User: What is the target, and where does the binder sit on it?

Target sequence: MNALPESYVVVMTTFADDSIGKRIIESLLEKKLAACIQVLPIQSYYHWQGKIISDAEKQVMIKTKKSLYKEVEAEICLLHDYDVPEVIQLPIEIGLDAYLGWISESCGQ

Starting binder: LSRRERRYILSMMIWQNRRELRRLQGLPPRTAPLSEEDKKEEAKKEEEAKNNPEVIETKRMIARLYRMLARV

Computed backbone of the complex, before any changes:
């Protein structure tokens, strides 16, 4: 019986305050909860107090193992200045084997 | 409990208590950046609630939880 394959995910979150974002990113990498974190500038549109408003934010894409999702979620919630931040995972169905292996090597157990 | 499990539990307790603190202060859950006007309104509500015994106790719990987390 072969060992079960690892599952990999991209965890998505956003932030507006760069100091908050930096704290989240550095903490996840320092604790080996992520292998790589990419940040994209975005414009967010949403309802707030009966209006549609928009804000500049940063989309964060966190490459990690599915087994670490809960710990990533907890760290984001701990450090985030939103009470209900975006925290979702997107499964990586398939990827370059060497890259996925590198995610495993870069993340803690 | 493992170090990772303790860290997870404490992190979630802190998060839940911060949400409760906001509720006790009459503040809605925050899901987005605050405008400067919203920051002023939130600061006003925080000041108005500062002597609420439940707010005081929740702040004490949060501080204790952060100290516990630092020791993990």
């Amino acid at each position: 019986m072969n060992a079960l394959p690892e599952s990999y995910v991209v965890v998505m979150t956003t932030f507006a305050d760069d100091s908050i974002g930096k704290r989240i990113i550095e903490s996840l990498l320092e604790k080996k909860l992520a292998a790589c974190i990419q940040v994209l500038p975005i414009q967010s549109y949403y309802h707030w107090q009966g209006k549609i408003i928009s804000d500049a934010e940063k989309q964060v894409m966190i490459k990690t193992k599915k087994s670490l999702y809960k710990e990533v979620e907890a760290e984001i919630c701990l450090l985030h200045d939103y009470d209900v931040p975006e925290v979702i995972q997107l499964p990586i169905e398939i990827g370059l084997d060497a890259y996925l292996g590198w995610i495993s090597e870069s993340c803690g157990q | 409990l493992s170090r990772r499990e303790r860290r997870y539990i404490l992190s979630m307790m802190i998060w839940q208590n911060r949400r409760e603190l906001r509720r006790l202060q009459g503040l809605p859950p925050r899901t987005a950046p605050l405008s400067e006007e919203d920051k002023k309104e939130e600061a006003k509500k925080e000041e108005e609630a500062k002597n609420n015994p439940e707010v005081i106790e929740t702040k004490r719990m949060i501080a204790r939880l952060y100290r516990m987390l630092a020791r993990v």

Model: The target is CutA, a bacterial divalent-cation tolerance protein. Its site includes a helix bearing Glu71, Ala74, Cys77 and Leu78, a loop from Asp81 to Val84, and strand residues such as Tyr46, Trp48 and Asp55. The 72-residue minibinder meets it mainly through its first helix and the following loop. All structures and outcomes here are computed predictions, not laboratory measurements.

User: The first round makes the replacement R18I in the binder. What happens?

Model: Arg18, in the first helix, hydrogen-bonds to the backbone of target Cys77 and Leu78 and rests against Leu78. Predicted binding is sharply reduced. No reliable pose emerges, plausibly because isoleucine's side chain cannot supply those bonds.

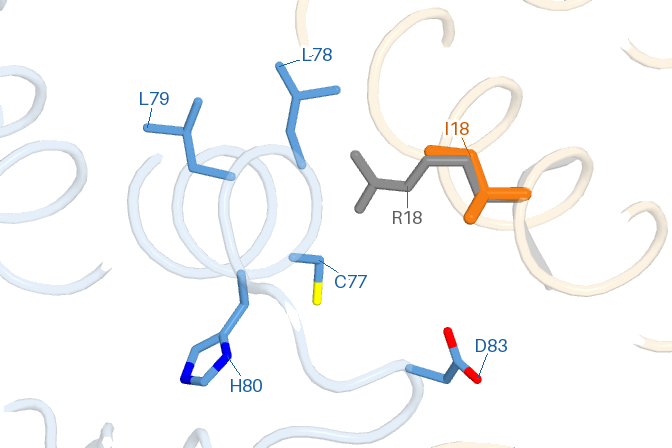
R18I near target Cys77 and Leu78, with the old side chain gray, the new one orange and target residues blue. The close-ups each come from a single predicted structure, whose polar contacts are dashed; some don't hold up in repeat predictions, and the text doesn't count them.

User: What about R18Y together with T31D?

Model: Besides Arg18, this changes the binder's loop residue Thr31, which touches target Val84. The pair greatly reduces predicted binding and leaves the pose uncertain. Losing arginine could be enough, but the aspartate's share is unknown.

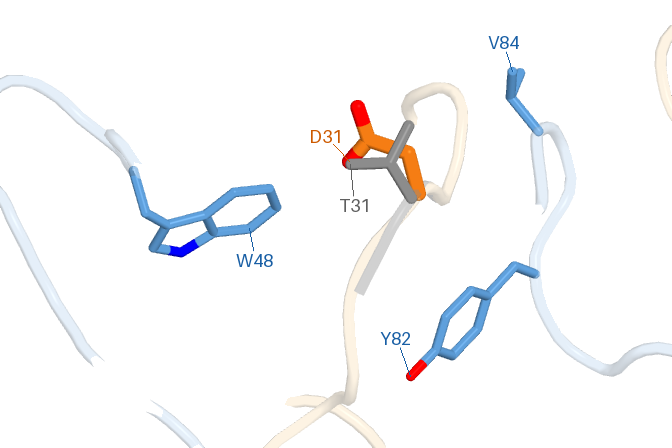
T31D beside target Trp48, Tyr82 and Val84.

User: How do D38E and Y66R fare?

Model: Asp38, in the second helix, grazes target Trp48, while Tyr66, in the third, lies against target Leu78. Predicted binding is essentially unchanged, so the starting design remains the current lead. Glu38 hydrogen-bonds to Trp48, Arg66 hardly reaches Leu78, and binder Arg18 trades its Leu78 packing for a bond to the backbone of target His80. Gains and losses may cancel.

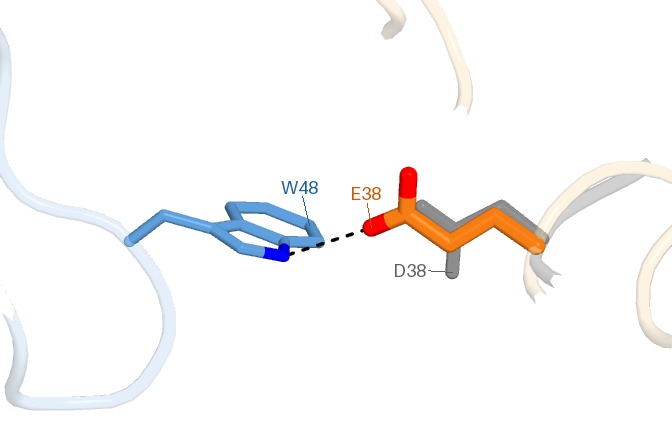
D38E beside target Trp48.

User: And R19K?

Model: Arg19, in the first helix, leans on target Asp83. This leaves predicted binding about the same. Lysine keeps the contact, probably because it is similarly long and positive.

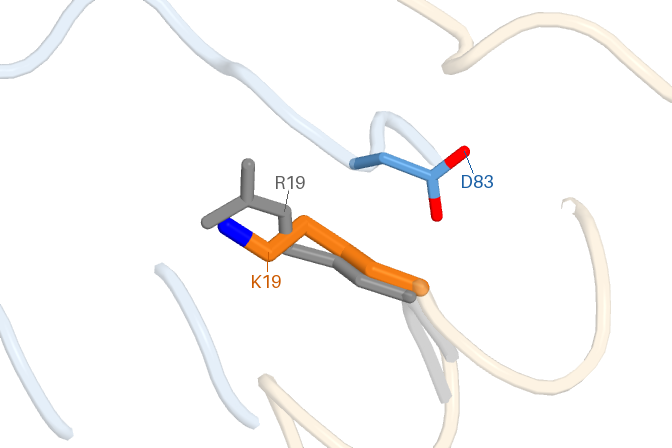
R19K beside target Asp83.

User: What does S11F do?

Model: Ser11, in the first helix, sits against target Ala74 and Leu78. Predicted binding is greatly reduced, with no dependable pose. A phenyl ring probably cannot fit where the helices approach so closely.

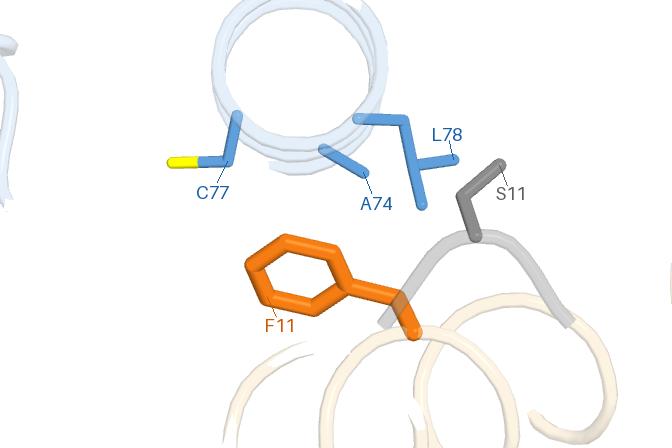
S11F near target Ala74, Cys77 and Leu78.

User: What comes of T31I with P33R?

Model: In the binder's loop, Thr31 touches target Val84, and Pro33 touches target Ala16, Asp55, Glu57 and Tyr82. Predicted binding is improved, and both replacements enter the current lead. Ile31 packs against target Trp48. Arg33 keeps the Ala16 contact, forms a salt bridge with Asp55 and hydrogen-bonds to the backbone of target Ala56. Either the nonpolar packing or the charge pairing could be responsible.

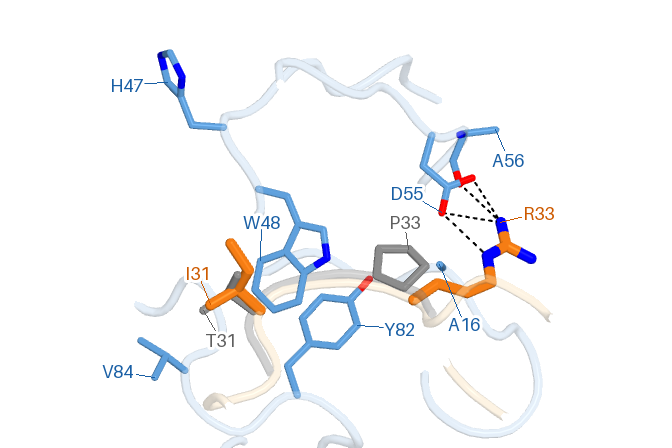
T31I and P33R near target Ala16, Trp48, Asp55 and Val84.

User: How about R7H?

Model: Arg7, in the first helix, forms a salt bridge with target Glu75 but also presses against the positive target Lys31. There is no real change in predicted binding, so Arg7 stays. His7 hydrogen-bonds to Lys31, and relief from repulsion may offset the lost bridge.

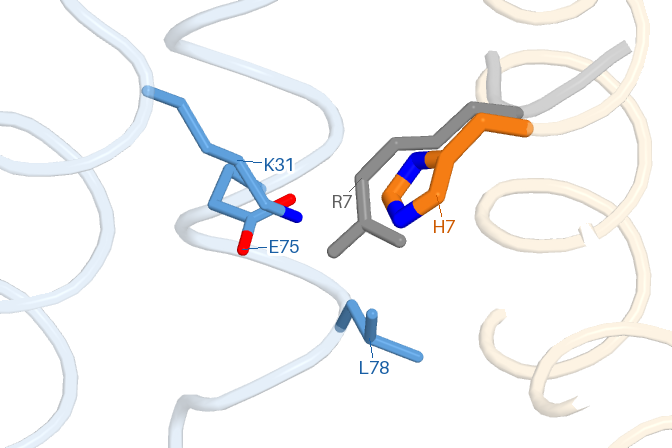
R7H near target Lys31 and Glu75.

User: What happens with P29Y?

Model: Pro29, in the loop, only brushes target Trp48, Asp83 and Val84. The replacement improves predicted binding and is carried forward. Tyr29 lies against Asp83 and Val84, and binder Arg22 gains packing against Asp83. The larger ring seems to cover surface that proline scarcely reaches.

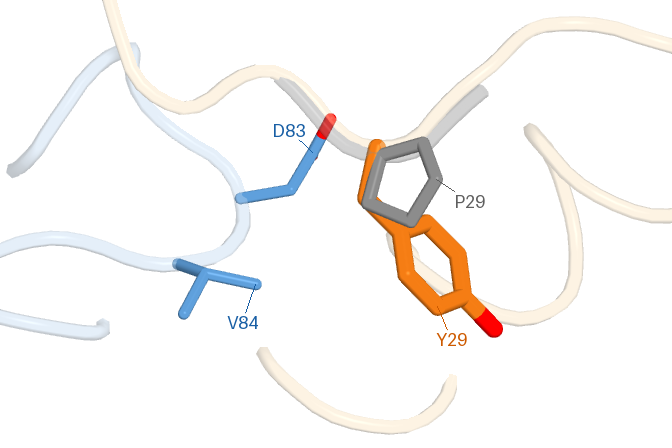
P29Y beside target Asp83 and Val84.

User: And S11R combined with R18I?

Model: Ser11 nestles against target Ala74 and Leu78, while Arg18 bonds to the backbone of target Cys77 and Leu78. Predicted binding is heavily reduced. Arg11 keeps serine's contacts and pairs with target Glu75, but approaches the like-charged target Lys31. Ile18 merely skims target Asp83, and binder Arg7 and Leu69 lose packing. The missing Arg18 bonds could explain this without any harm from Arg11.

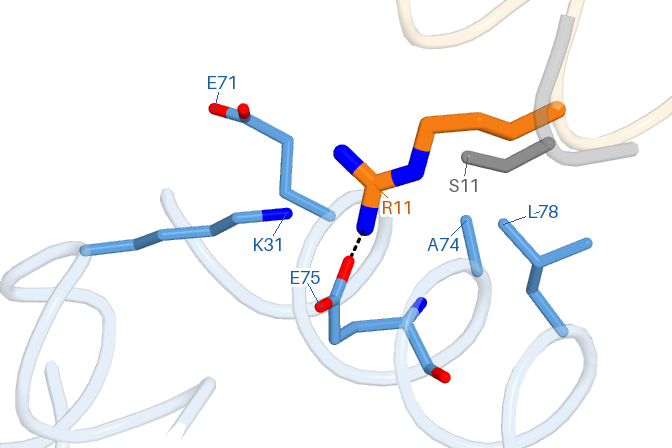
S11R near target Lys31, Ala74, Glu75 and Leu78.

User: What does R30N do?

Model: Arg30, in the loop, lies along target Asp81, Tyr82 and Asp83, with a salt bridge to Asp81 and a hydrogen bond to that residue's backbone. Its own backbone bonds to target Asp83 and Val84. Predicted binding is reduced. Asn30 retains only the bonds made by its backbone, suggesting that the long, positive side chain adds something on this acidic loop.

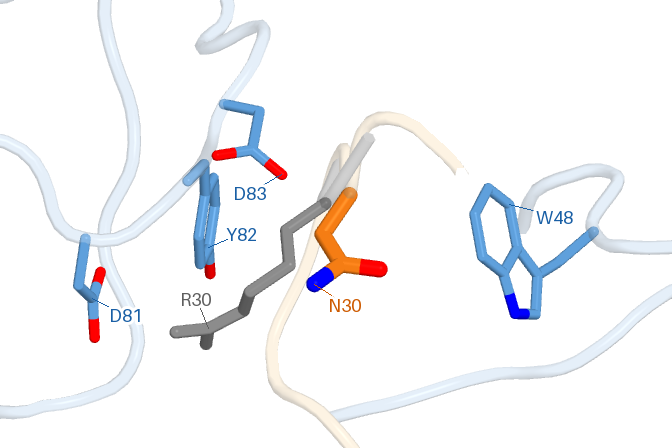
R30N near target Asp81, Tyr82 and Asp83.

User: And R33G?

Model: Arg33 touches target Ala16 and pairs with target Asp55. With glycine, predicted binding is reduced. Only faint contacts with target Asp55 and Tyr82 remain, so the side chain probably matters, though a looser loop may also contribute.

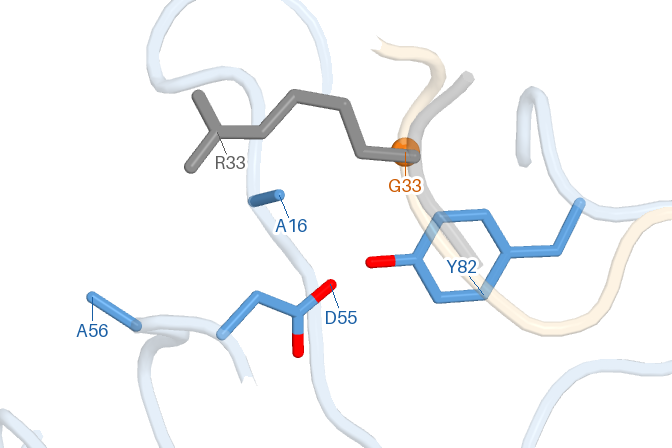
R33G near target Ala16, Asp55 and Tyr82.

User: How does R18L fare?

Model: Arg18 still bonds to the target backbone at Cys77 and Leu78. The reduction in predicted binding is large. Leu18 finds no lasting contact, and binder Leu69 loses its contact with Leu78. A nonpolar side chain apparently cannot stand in for arginine's hydrogen-bond donors.

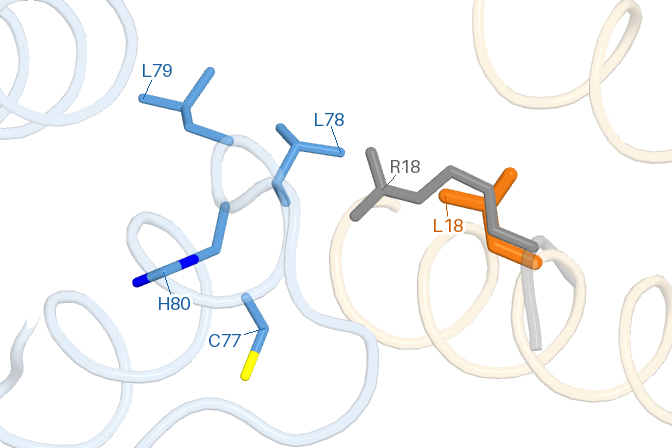
R18L near target Cys77, Leu78 and His80.

User: What about R22Y?

Model: Arg22, in the first helix, rests on target Asp83 and forms a salt bridge with it. Predicted binding is reduced. Tyr22 keeps the packing without the charge pairing, a loss that may outweigh a new hydrogen bond from binder Asp38 to target Trp48.

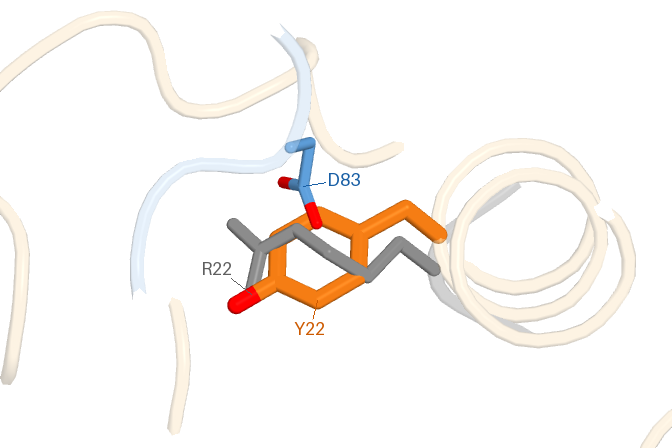
R22Y beside target Asp83.

User: What if R22V comes with A32I?

Model: Arg22 pairs with target Asp83, and Ala32, in the loop, touches target Tyr46. Predicted binding is roughly unchanged, and neither is kept. Val22 scarcely reaches Asp83, but Ile32 contacts target Tyr46, Trp48 and Ile53, and binder Arg33 gains packing against target Asp55. The added packing may compensate for the lost salt bridge.

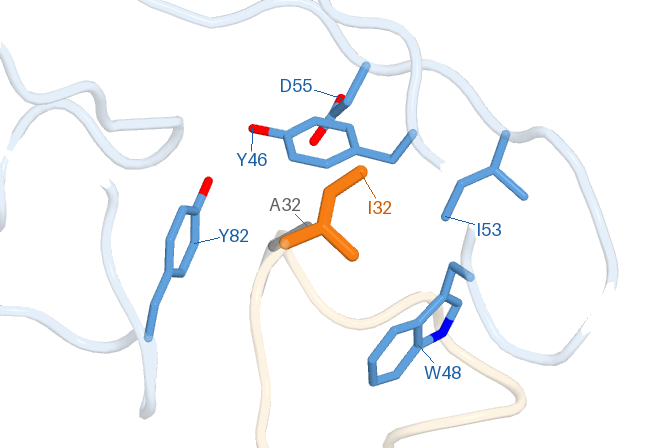
A32I near target Tyr46, Trp48 and Ile53.

User: What do Y8A and A32G do together?

Model: Tyr8, in the first helix, lies on target Lys70 and Ala74, and Ala32 meets target Tyr46. Predicted binding is improved, making this the current lead. Ala8 touches target Glu71, while Gly32 only grazes target Tyr46 and Tyr82. Binder Arg4 gains contacts with target Leu33 and Leu68, and binder Met12 with target Cys77. Less bulk may let the helix settle more snugly, but neither replacement can be credited alone.

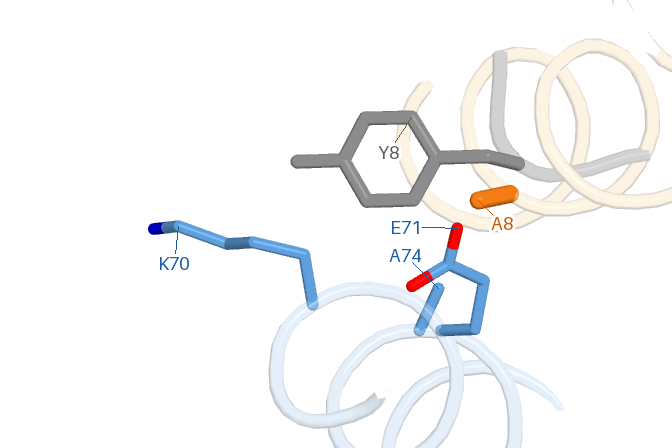
Y8A near target Lys70, Glu71 and Ala74.

User: And R18W?

Model: In this lead too, Arg18 holds the backbone of target Cys77 and Leu78. Predicted binding is sharply reduced. Trp18 makes no consistent contact, and binder Arg7 no longer rests on target Lys31. Tryptophan can donate a hydrogen bond, but probably lacks the geometry of arginine's flexible chain and forked tip.

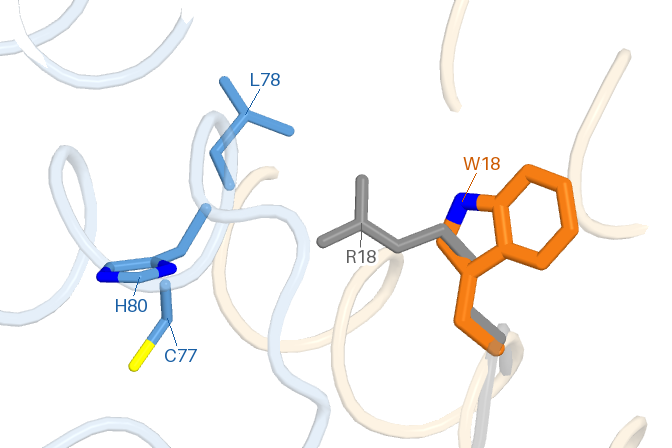
R18W near target Cys77, Leu78 and His80.

User: How does the round with R4Q and D38N go?

Model: Arg4, in the first helix, touches target Leu33, Leu68, Glu71 and Gln109, with a salt bridge to Glu71 and a bond to Gln109's backbone. Binder Asp38 hydrogen-bonds to target Trp48. The pair reduces predicted binding. Gln4 keeps only the Gln109 contacts and Asn38 has no stable partner, so either loss could matter.

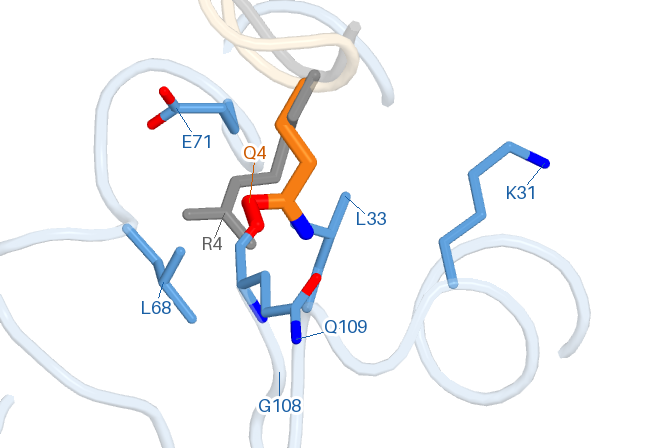
R4Q near target Leu33, Leu68, Glu71 and Gln109.

User: What about R4S with R7D?

Model: Arg4 has those same contacts, and Arg7 touches target Lys31 while pairing with target Glu75. Predicted binding is reduced. Ser4 only hydrogen-bonds to target Glu71, and Asp7 holds no steady contact. Binder Arg30 shifts its salt bridge from target Asp83 to Asp81 and gains contact with target Tyr82. Removing positive charge beside the target's glutamates is a likely cause.

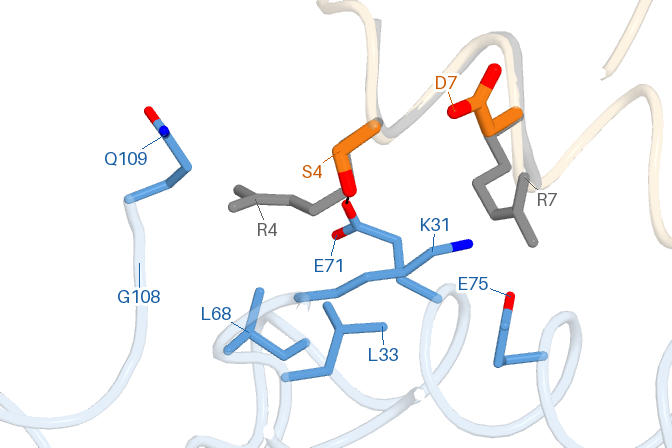
R4S and R7D near target Lys31, Glu71 and Glu75.

User: And I31V?

Model: Ile31, in the loop, now contacts target Tyr46, Trp48 and Val84. Predicted binding is effectively unchanged, so isoleucine stays. Val31 loses Val84, and binder Arg4 loses target Leu33, but valine still meets both aromatic rings, which may be enough.

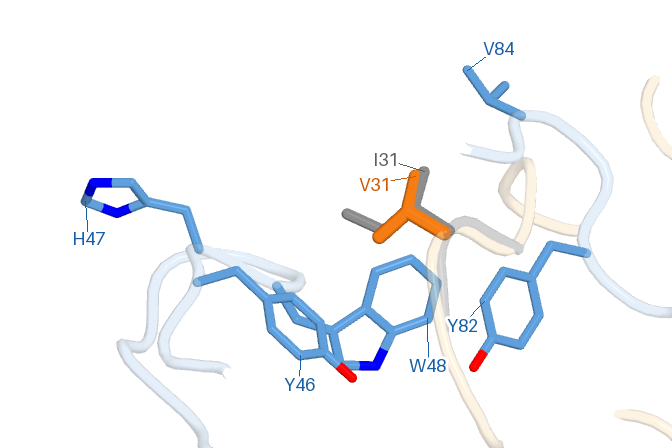
I31V near target Tyr46, Trp48 and Val84.

User: Which design is best overall?

Model: It is the lead carrying Y8A, P29Y, T31I, A32G and P33R. Its predicted binding is greatly improved over the start, and its interface is modelled with confidence.

Final binder: LSRRERRAILSMMIWQNRRELRRLQGLPYRIGRLSEEDKKEEAKKEEEAKNNPEVIETKRMIARLYRMLARV

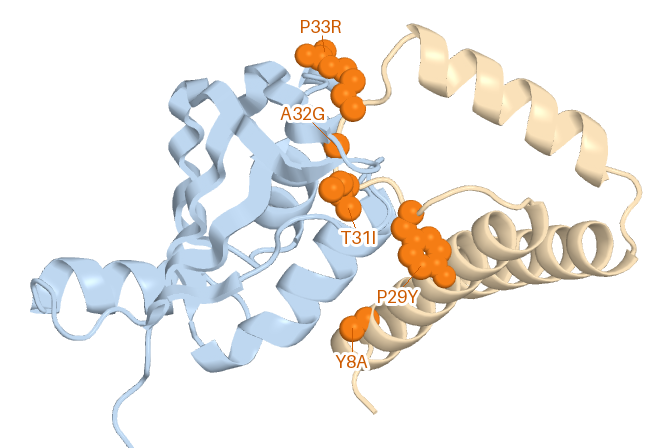
The whole final complex, with the target pale blue, the binder pale orange and side chains that differ from the start as orange spheres.

User: What does this target want from a binder?

Model: Most clearly, the predictions favor binder Arg18, hydrogen-bonded to the backbone at the end of the target's helix. Around it, they favor a small residue at binder position 11, while binder Met12, Ile14, Trp15, Tyr66 and Leu69 cover target Ala74, Cys77 and Leu78.

They also favor long, positive side chains facing the target's acids: binder Arg4 at Glu71, Arg22 and Arg30 at the loop holding Asp81 and Asp83, and Arg33 at Asp55. The evidence for Arg4 comes only from paired replacements, and packing elsewhere may make up for Arg22.

In the binder's loop, tyrosine is favored at 29, and isoleucine or valine suits 31, against the target's aromatic residues. Small residues at 8 and 32 are favored as a pair, while positions 7 and 19 tolerate histidine and lysine respectively. The predictions argue against nonpolar or aromatic residues at 18, a bulky ring at 11, and giving up salt bridges without compensation.